Engineer: The target is a TonB C-terminal domain-containing protein from Bacteroidota.

Target sequence: MKHIFYILFLLPILFSCQSEKAVNVYPNQVGDIELDEKLDDSNFKKCFVDPFSFQYYNFDGFQYKGEKLEIEKKLERSNLISDKNSTGYITIRFVVNCEGKTGMFRVQQMDENYKEKVFDKKFINQLLDFTKSLNGWIPQEYLGIKINYYQYLTFKIKDGKVSEILP

Starting minibinder: SESGMERVERLLEQAKPEDEDLVERLAEKYQEKFIALIKEYQEKGNDADKLMDEYMKEKEKLLQRFADELQRELEKRQ

Here is the predicted structure of the unmutated complex.
Amino acid sequence: MKHIFYILFLLPILFSCQSEKAVNVYPNQVGDIELDEKLDDSNFKKCFVDPFSFQYYNFDGFQYKGEKLEIEKKLERSNLISDKNSTGYITIRFVVNCEGKTGMFRVQQMDENYKEKVFDKKFINQLLDFTKSLNGWIPQEYLGIKINYYQYLTFKIKDGKVSEILP
Amino acid sequence: SESGMERVERLLEQAKPEDEDLVERLAEKYQEKFIALIKEYQEKGNDADKLMDEYMKEKEKLLQRFADELQRELEKRQ
């Protein structure tokens, strides 16, 4: 058992390899999000970590104050508008830094069979703006070290309305 | 020439089963030091590119010290 602890510290490449396999739960949740200077908020910064030891992907559930219920309440109050009777899934994946701030947002759109689809751009931007407005994300630590982590929201869309938020 | 990580890996492969308690104690000691080093650099600021080269140099020094102590302690048991 203790062999595993110091091997993980002395062989940090294993964390990098695990991150690719760990995010393969949904079709578009693979690998690290690379910074895009044209898309991403220049004021958002990831916290310093050892580049070979500490990358965490996809905590189970929601690391948010009030969990899924609070996010659902905020979504309901936002009165998002869709002018199309579309059905499918919209996944927004992003980074939460060690201060609980968010950035590096990436959107994937799928039909009900998980194949690529394009939703109305105005609706996508509303969901993206809603996601960016969420400020209850909980900073995480591992071994007393402040970390950055990936989070996602999948909006299940039925007849132009959000019917469910996943995970 | 040989990196601290390469030295540590080699010394761990050479260690015998009767050395396991020694290896675990030293690994725990240096794990605490690596955690402290990372925390130090987290407190220095938000510019990871500026800090990364300095951090990697300090990490290498710490790995070489771990390798030095591991080598000395294993040699005492011969």

Analyst: All structures and binding outcomes here are computed, not measured in experiments.

Engineer: The first mutant combines A48->M in a binder loop with Y55->W in helix 3. How does it fare?

Analyst: It is predicted to weaken binding. M48 rests against target F48, which alanine only grazes, and W55 keeps tyrosine's contact with F48 and hydrogen bond to target D50. But the binder shifts, and its M5, F34 and M52 leave target L10, F9 and F48, respectively. The added bulk may disturb the wider fit.

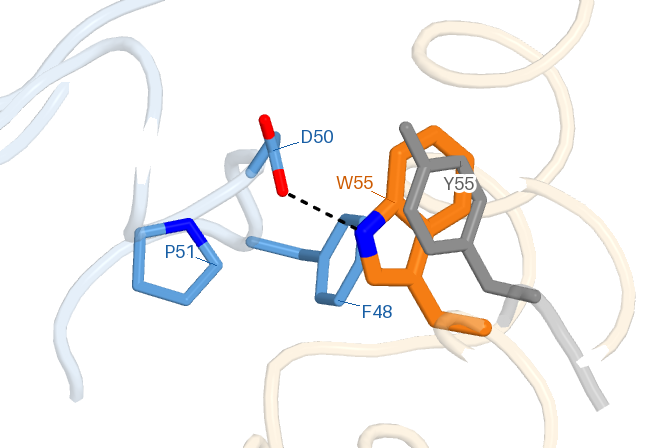
Y55->W beside target F48, D50 and P51, with the old side chain gray, the new one orange and target residues blue. Only one of the repeated predictions is pictured each time, with dashes for its possible hydrogen bonds; the text goes by what most predictions agree on, which may be fewer bonds.

Engineer: What about Y41->F, in helix 2?

Analyst: Predicted binding is essentially unchanged, so the parent sequence stays. Either ring lies against target F48, which suggests the tyrosine hydroxyl adds little.

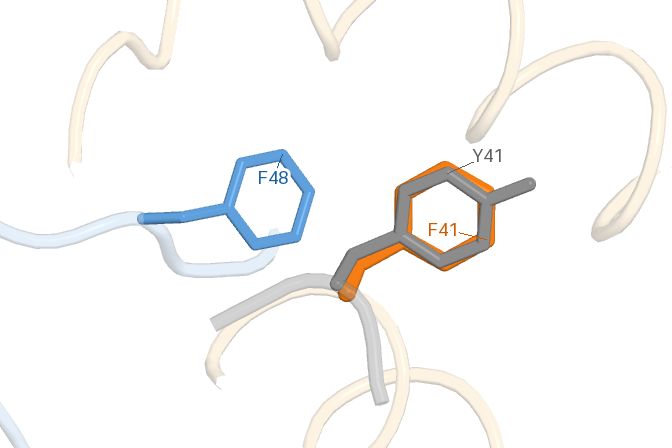
Y41->F next to target F48.

Engineer: And I35->P, in the same helix?

Analyst: That mutant is less likely to bind, by the model. Proline keeps isoleucine's contact with target I145 and adds target I13, but the pose moves, separating binder M5 from target L10 and binder I38 from target F54. Proline lacks the backbone hydrogen that a helix uses for bonding, so distortion is a plausible cause.

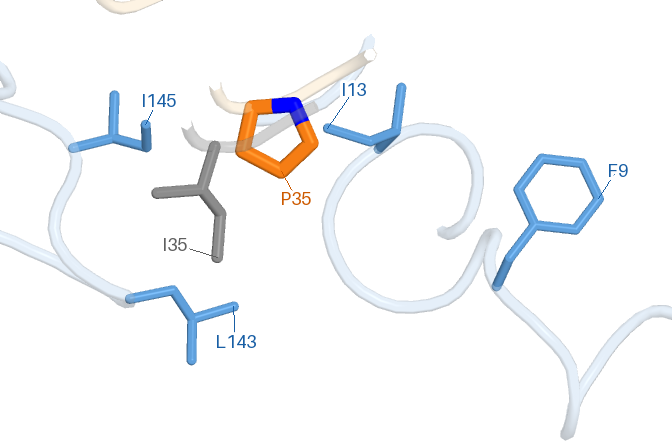
I35->P among target F9, I13, L143 and I145.

Engineer: What happens with D49->E and K59->F, both in helix 3?

Analyst: The pair is predicted to impair binding. In the parent sequence, D49 has no lasting contact with the target, while K59 forms a salt bridge with target D50. The mutant cannot be placed reliably, so its contacts are unknown. Losing the charge pair is the likelier cause, though the substitutions are not separated.

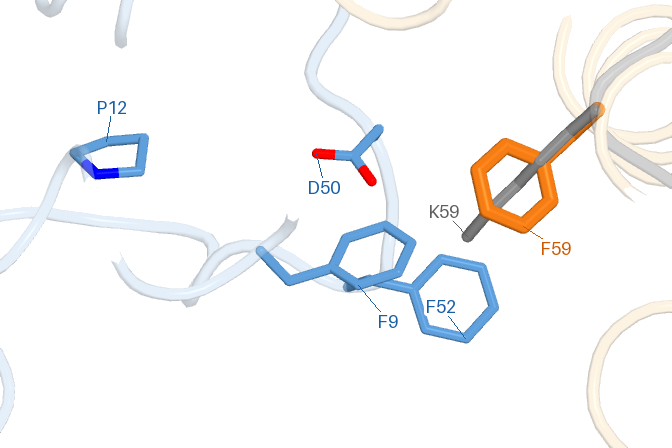
K59->F with target F9, P12, D50 and F52.

Engineer: How about Q31->H with Y41->E, in helix 2?

Analyst: Together they are predicted to weaken binding. Binder position 31 trades target F9 for L10, and binder M5 and F34 also change partners as the pose moves. E41 still meets target F48, but a charged carboxylate probably suits that greasy ring less than an aromatic does. Either substitution could be responsible.

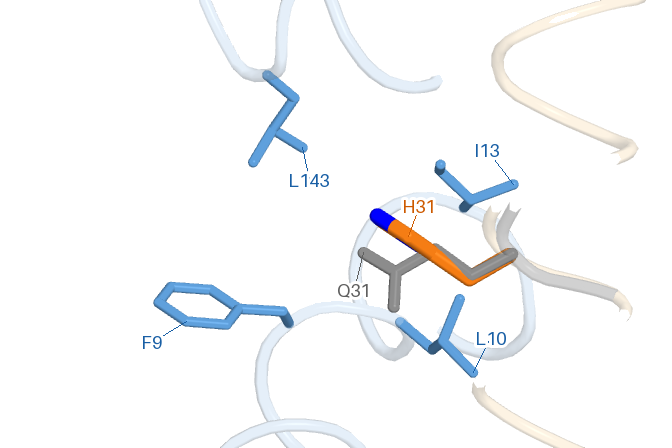
Q31->H near target F9, L10, I13 and L143, with the old binder laid onto the new pose.

Engineer: What do I35->L in helix 2 and M52->K in helix 3 do?

Analyst: They are predicted to improve binding, and both enter the parent sequence. Leucine keeps target I145 and also reaches target L143, perhaps because branching farther from the backbone fits that hydrophobic patch. Lysine retains methionine's contact with target P51 but gives up F48. In the adjusted pose, binder K39 gains target I145 and binder Y55 gains P51, while binder M5 and F34 leave target L10 and F9. Neither substitution can be credited alone.

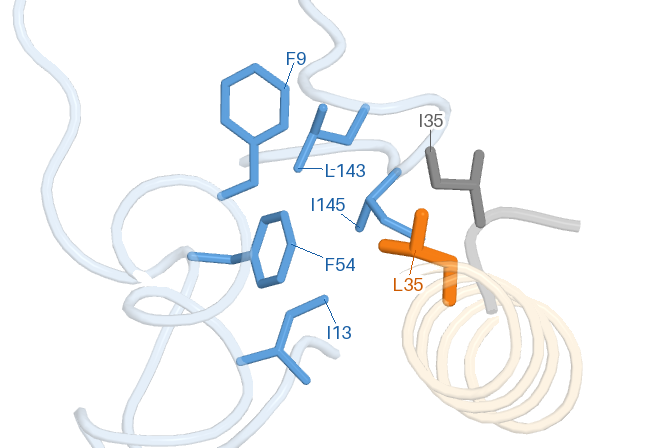
I35->L among target F9, I13, F54, L143 and I145.

Engineer: On that parent sequence, what comes of F34->G in helix 2 and Y55->H in helix 3?

Analyst: By the model, this mutant is far less likely to bind, and it has no dependable placement. Beforehand, F34 touches target L14, and Y55 lies against target F48, D50 and P51, hydrogen bonding to D50. Glycine removes a hydrophobic ring and tends to loosen helices, while histidine may be too short to replace tyrosine.

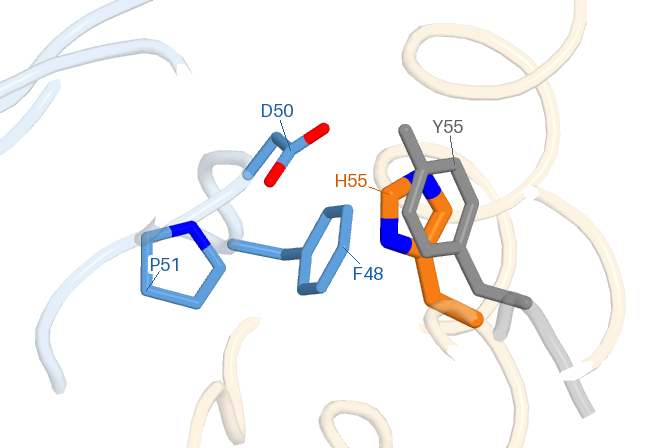
Y55->H beside target F48, D50 and P51.

Engineer: Suppose E24->F and I38->V in helix 2 come with L51->A in helix 3?

Analyst: That combination is predicted to impair binding. F24 reaches target I7 and L10, where glutamate only brushes target Y6. However, V38 keeps target I145 while losing D50 and F54, and A51 loses leucine's contact with target F48, as does binder Q42. Gains near the target's N-terminal helix apparently fail to offset thinner packing against its loop.

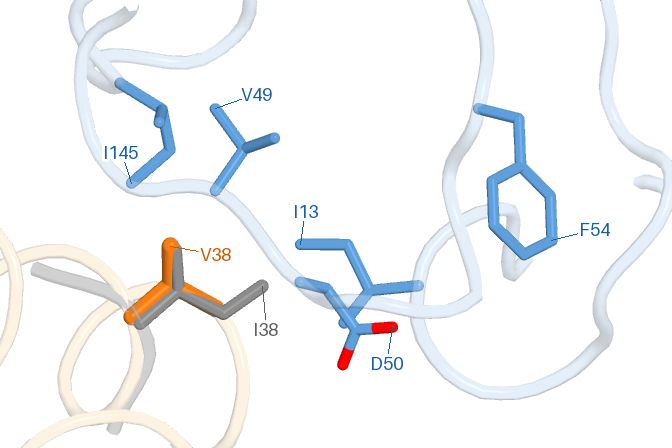
I38->V with target I13, V49, D50, F54 and I145.

Engineer: And E9->S in helix 1 with L35->F in helix 2?

Analyst: They are predicted to weaken binding. Neither side chain at binder position 9 engages the target steadily here, and F35 touches target L143 and I145 just as leucine does. The binder moves, its F66 gaining target L10 and its K39 losing target G144. The ring may be too bulky, but the contacts give no clear explanation.

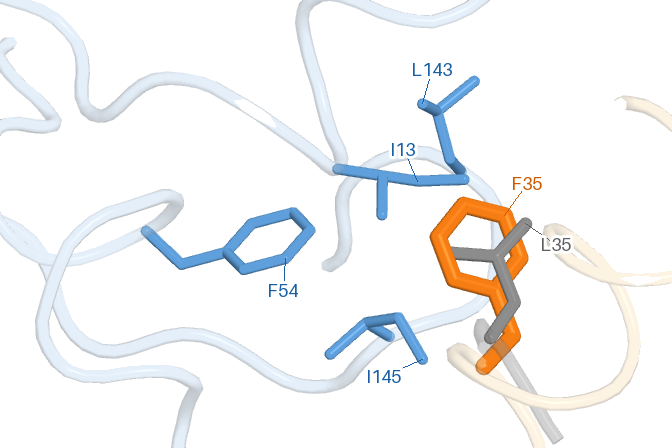
L35->F among target I13, F54, L143 and I145.

Engineer: What about E20->R in helix 2 with Y55->K in helix 3?

Analyst: These are predicted to impair binding severely, leaving the mutant's position uncertain. E20 only skims target M1, H3 and Y6, whereas Y55 is set against target F48, D50 and P51. Lysine could in principle pair with D50, but charge may be no substitute for the ring. The charge reversal at position 20 could also contribute.

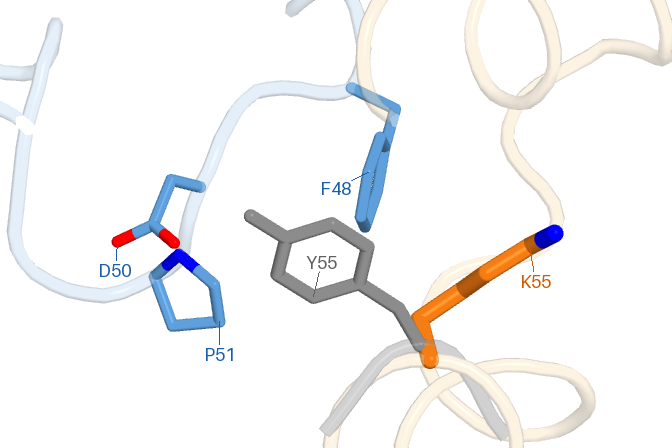
Y55->K beside target F48, D50 and P51, with the mutant laid onto the earlier design's pose.

Engineer: How do E24->L and Q42->I, both in helix 2, turn out?

Analyst: The mutant is much less likely to bind, by the model, and no trustworthy complex emerges. E24 has only a glancing contact with target Y6, but Q42 nestles against target F48 and K146 and hydrogen bonds to their backbone. Isoleucine's side chain cannot make those bonds, which is probably the larger loss.

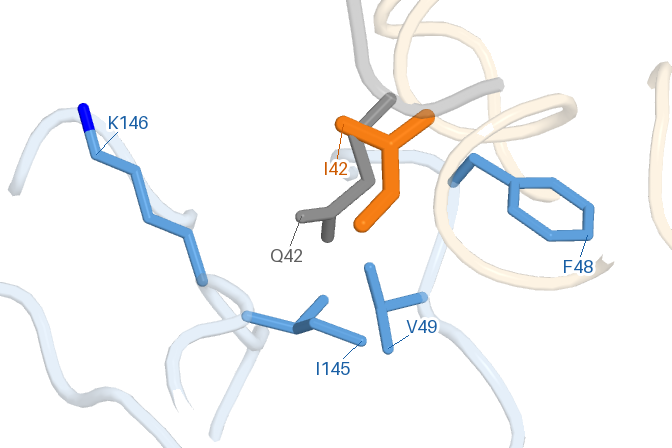
Q42->I with target F48, V49, I145 and K146.

Engineer: And K39->F alone, in helix 2?

Analyst: It is predicted to weaken binding greatly. Lysine lies along target G144 and I145, where a loop meets a strand, and with phenylalanine the binder cannot be confidently positioned. A rigid ring may not fit where a flexible chain does, or the positive charge may matter.

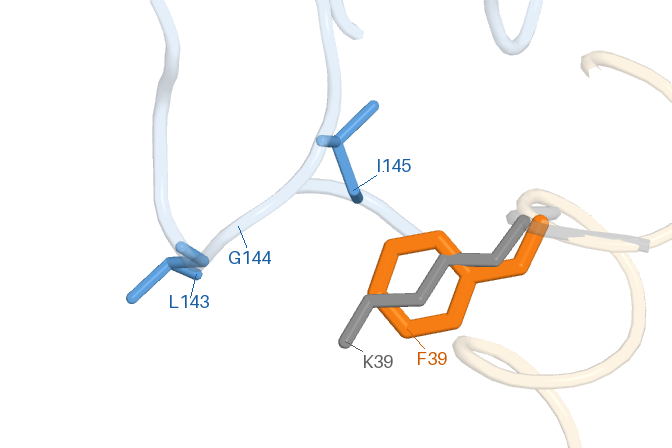
K39->F near target L143, G144 and I145.

Engineer: What of M5->L, Y41->W and K59->E, one in each helix?

Analyst: They are predicted to impair binding sharply, and the new contacts cannot be established. In the parent sequence, M5 touches target F15, Y41 touches target F48, and K59 pairs with target D50. Glutamate would turn that attraction into repulsion, a plausible cause, although the larger tryptophan or the leucine may share the blame.

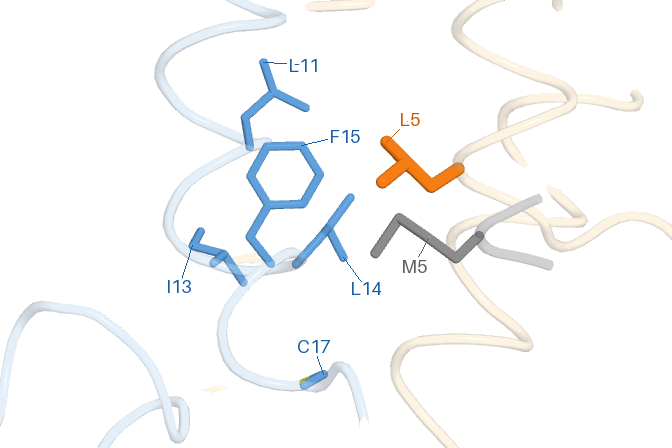
M5->L among target L11, I13, L14, F15 and C17.

Engineer: What does N46->Y do, in the loop between helices 2 and 3?

Analyst: It is predicted to strengthen binding and joins the parent sequence. Asparagine has no consistent partner, whereas tyrosine lies against target K45, C47 and E99 and hydrogen bonds to E99. Its ring seems to supply reach and packing surface, with a polar tip suited to the carboxylate. As the pose adjusts, binder D47 forms a backbone-to-backbone hydrogen bond with target K46, and binder L12 meets target Y6.

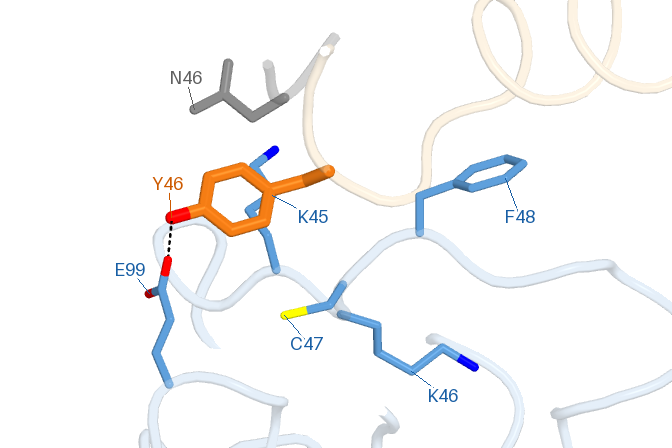
N46->Y with target K45, K46, C47, F48 and E99.

Engineer: How about M5->A, Q42->S and Y55->F, again one per helix?

Analyst: By the model, that mutant is far less likely to bind, with no reliable arrangement on the target. M5 by now hardly reaches target L10. Serine is probably too short for glutamine's bonds to the backbone of target F48 and K146, and phenylalanine lacks the hydroxyl that bonds to target D50. Their separate costs are unknown.

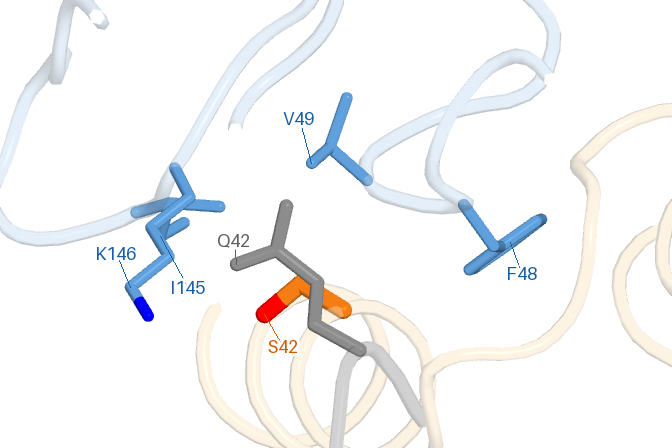
Q42->S with target F48, V49, I145 and K146.

Engineer: And E13->D in helix 1, E18->D in helix 2 and K50->E in helix 3?

Analyst: They are predicted to improve binding, and all three pass into the parent sequence. D13 forms a salt bridge with target K2, where the longer glutamate has no steady partner. Binder positions 18 and 50 make no stable contact before or after. The pose changes too, bringing binder F34 against target D50 and taking binder L12 off target Y6. The new charge pair is the most visible explanation, but its effect is not isolated.

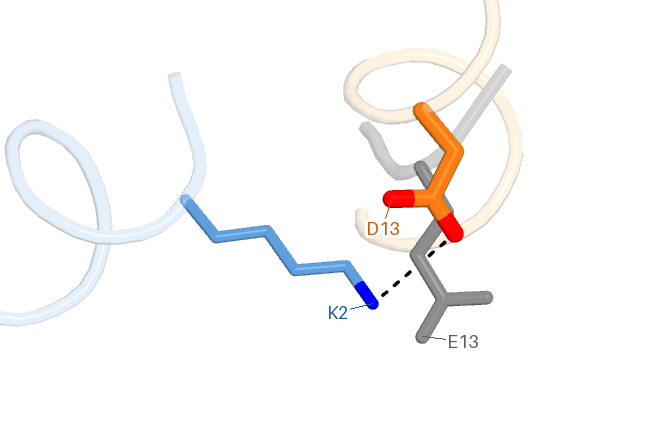
E13->D next to target K2.

Engineer: What about D19->E, early in helix 2?

Analyst: It is predicted to weaken binding. Aspartate's faint contact with target M1 disappears, and binder L35 loses target F54. The charge is unchanged, and these small differences do not clearly explain the result.

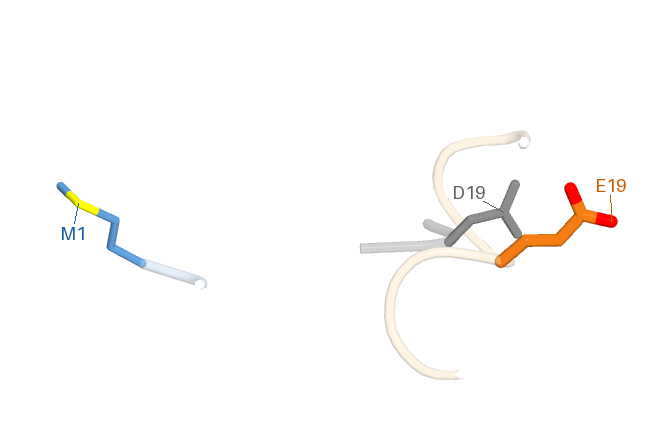
D19->E near target M1.

Engineer: And A27->L in helix 2 with L51->V in helix 3?

Analyst: The pair is predicted to impair binding heavily. Binder position 27 moves from target L8 to L10, while V51 still touches target F48. With the shift, binder Q31 gains L10, and binder F34 exchanges target D50 for L14. The larger leucine may force a different fit against the target's helix, though valine, a poorer helix former, could also contribute.

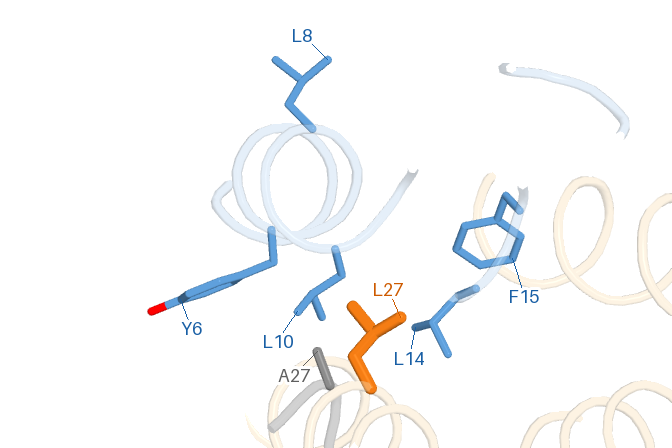
A27->L among target Y6, L8, L10, L14 and F15.

Engineer: Which design comes out best overall?

Analyst: The one carrying E13->D, E18->D, I35->L, N46->Y, K50->E and M52->K. By the model, it is far more likely to bind than the starting design, and its interface is predicted with confidence.

Final sequence: SESGMERVERLLDQAKPDDEDLVERLAEKYQEKFLALIKEYQEKGYDADELKDEYMKEKEKLLQRFADELQRELEKRQ

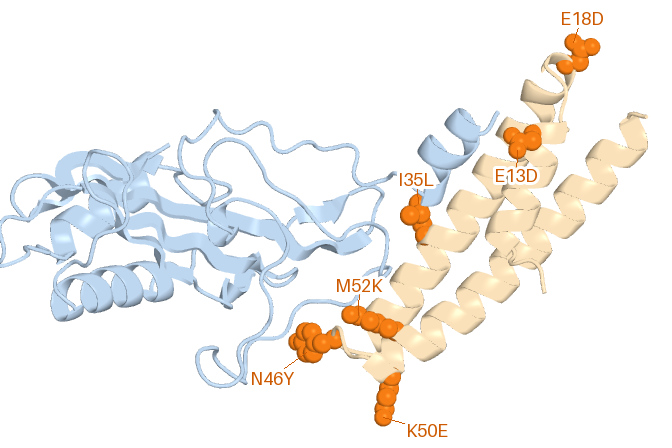
The whole final complex, with the target pale blue, the binder pale orange and side chains that differ from the start shown as orange spheres.

Engineer: So what does this target want from a binder?

Analyst: The predictions favor hydrophobic packing with well-placed polar groups around the target's loop from K45 to F54 and its nearby L143 to K146. On the binder, that means tyrosine or phenylalanine at 41 and leucine at 51 against target F48, with leucine at 35 and isoleucine at 38 against target F54 and I145. Flexible K39 lies alongside. Binder Q42 bonds to the target backbone, Y55 and K59 engage target D50, and Y46 reaches target E99. Of the gains, only N46->Y is shown on its own.

At the target's N-terminal helix, the favored design has a small A27 against target L8 and an acidic D13 facing target K2. Contacts there vary between poses, so they are less certain guides.

The predictions disfavor proline at binder position 35, phenylalanine at 39 and glutamate at 19. They also go against mutants that replace Q42, Y55 or K59, shrink I38 or L51, or enlarge A27, though that evidence comes entirely from combined substitutions.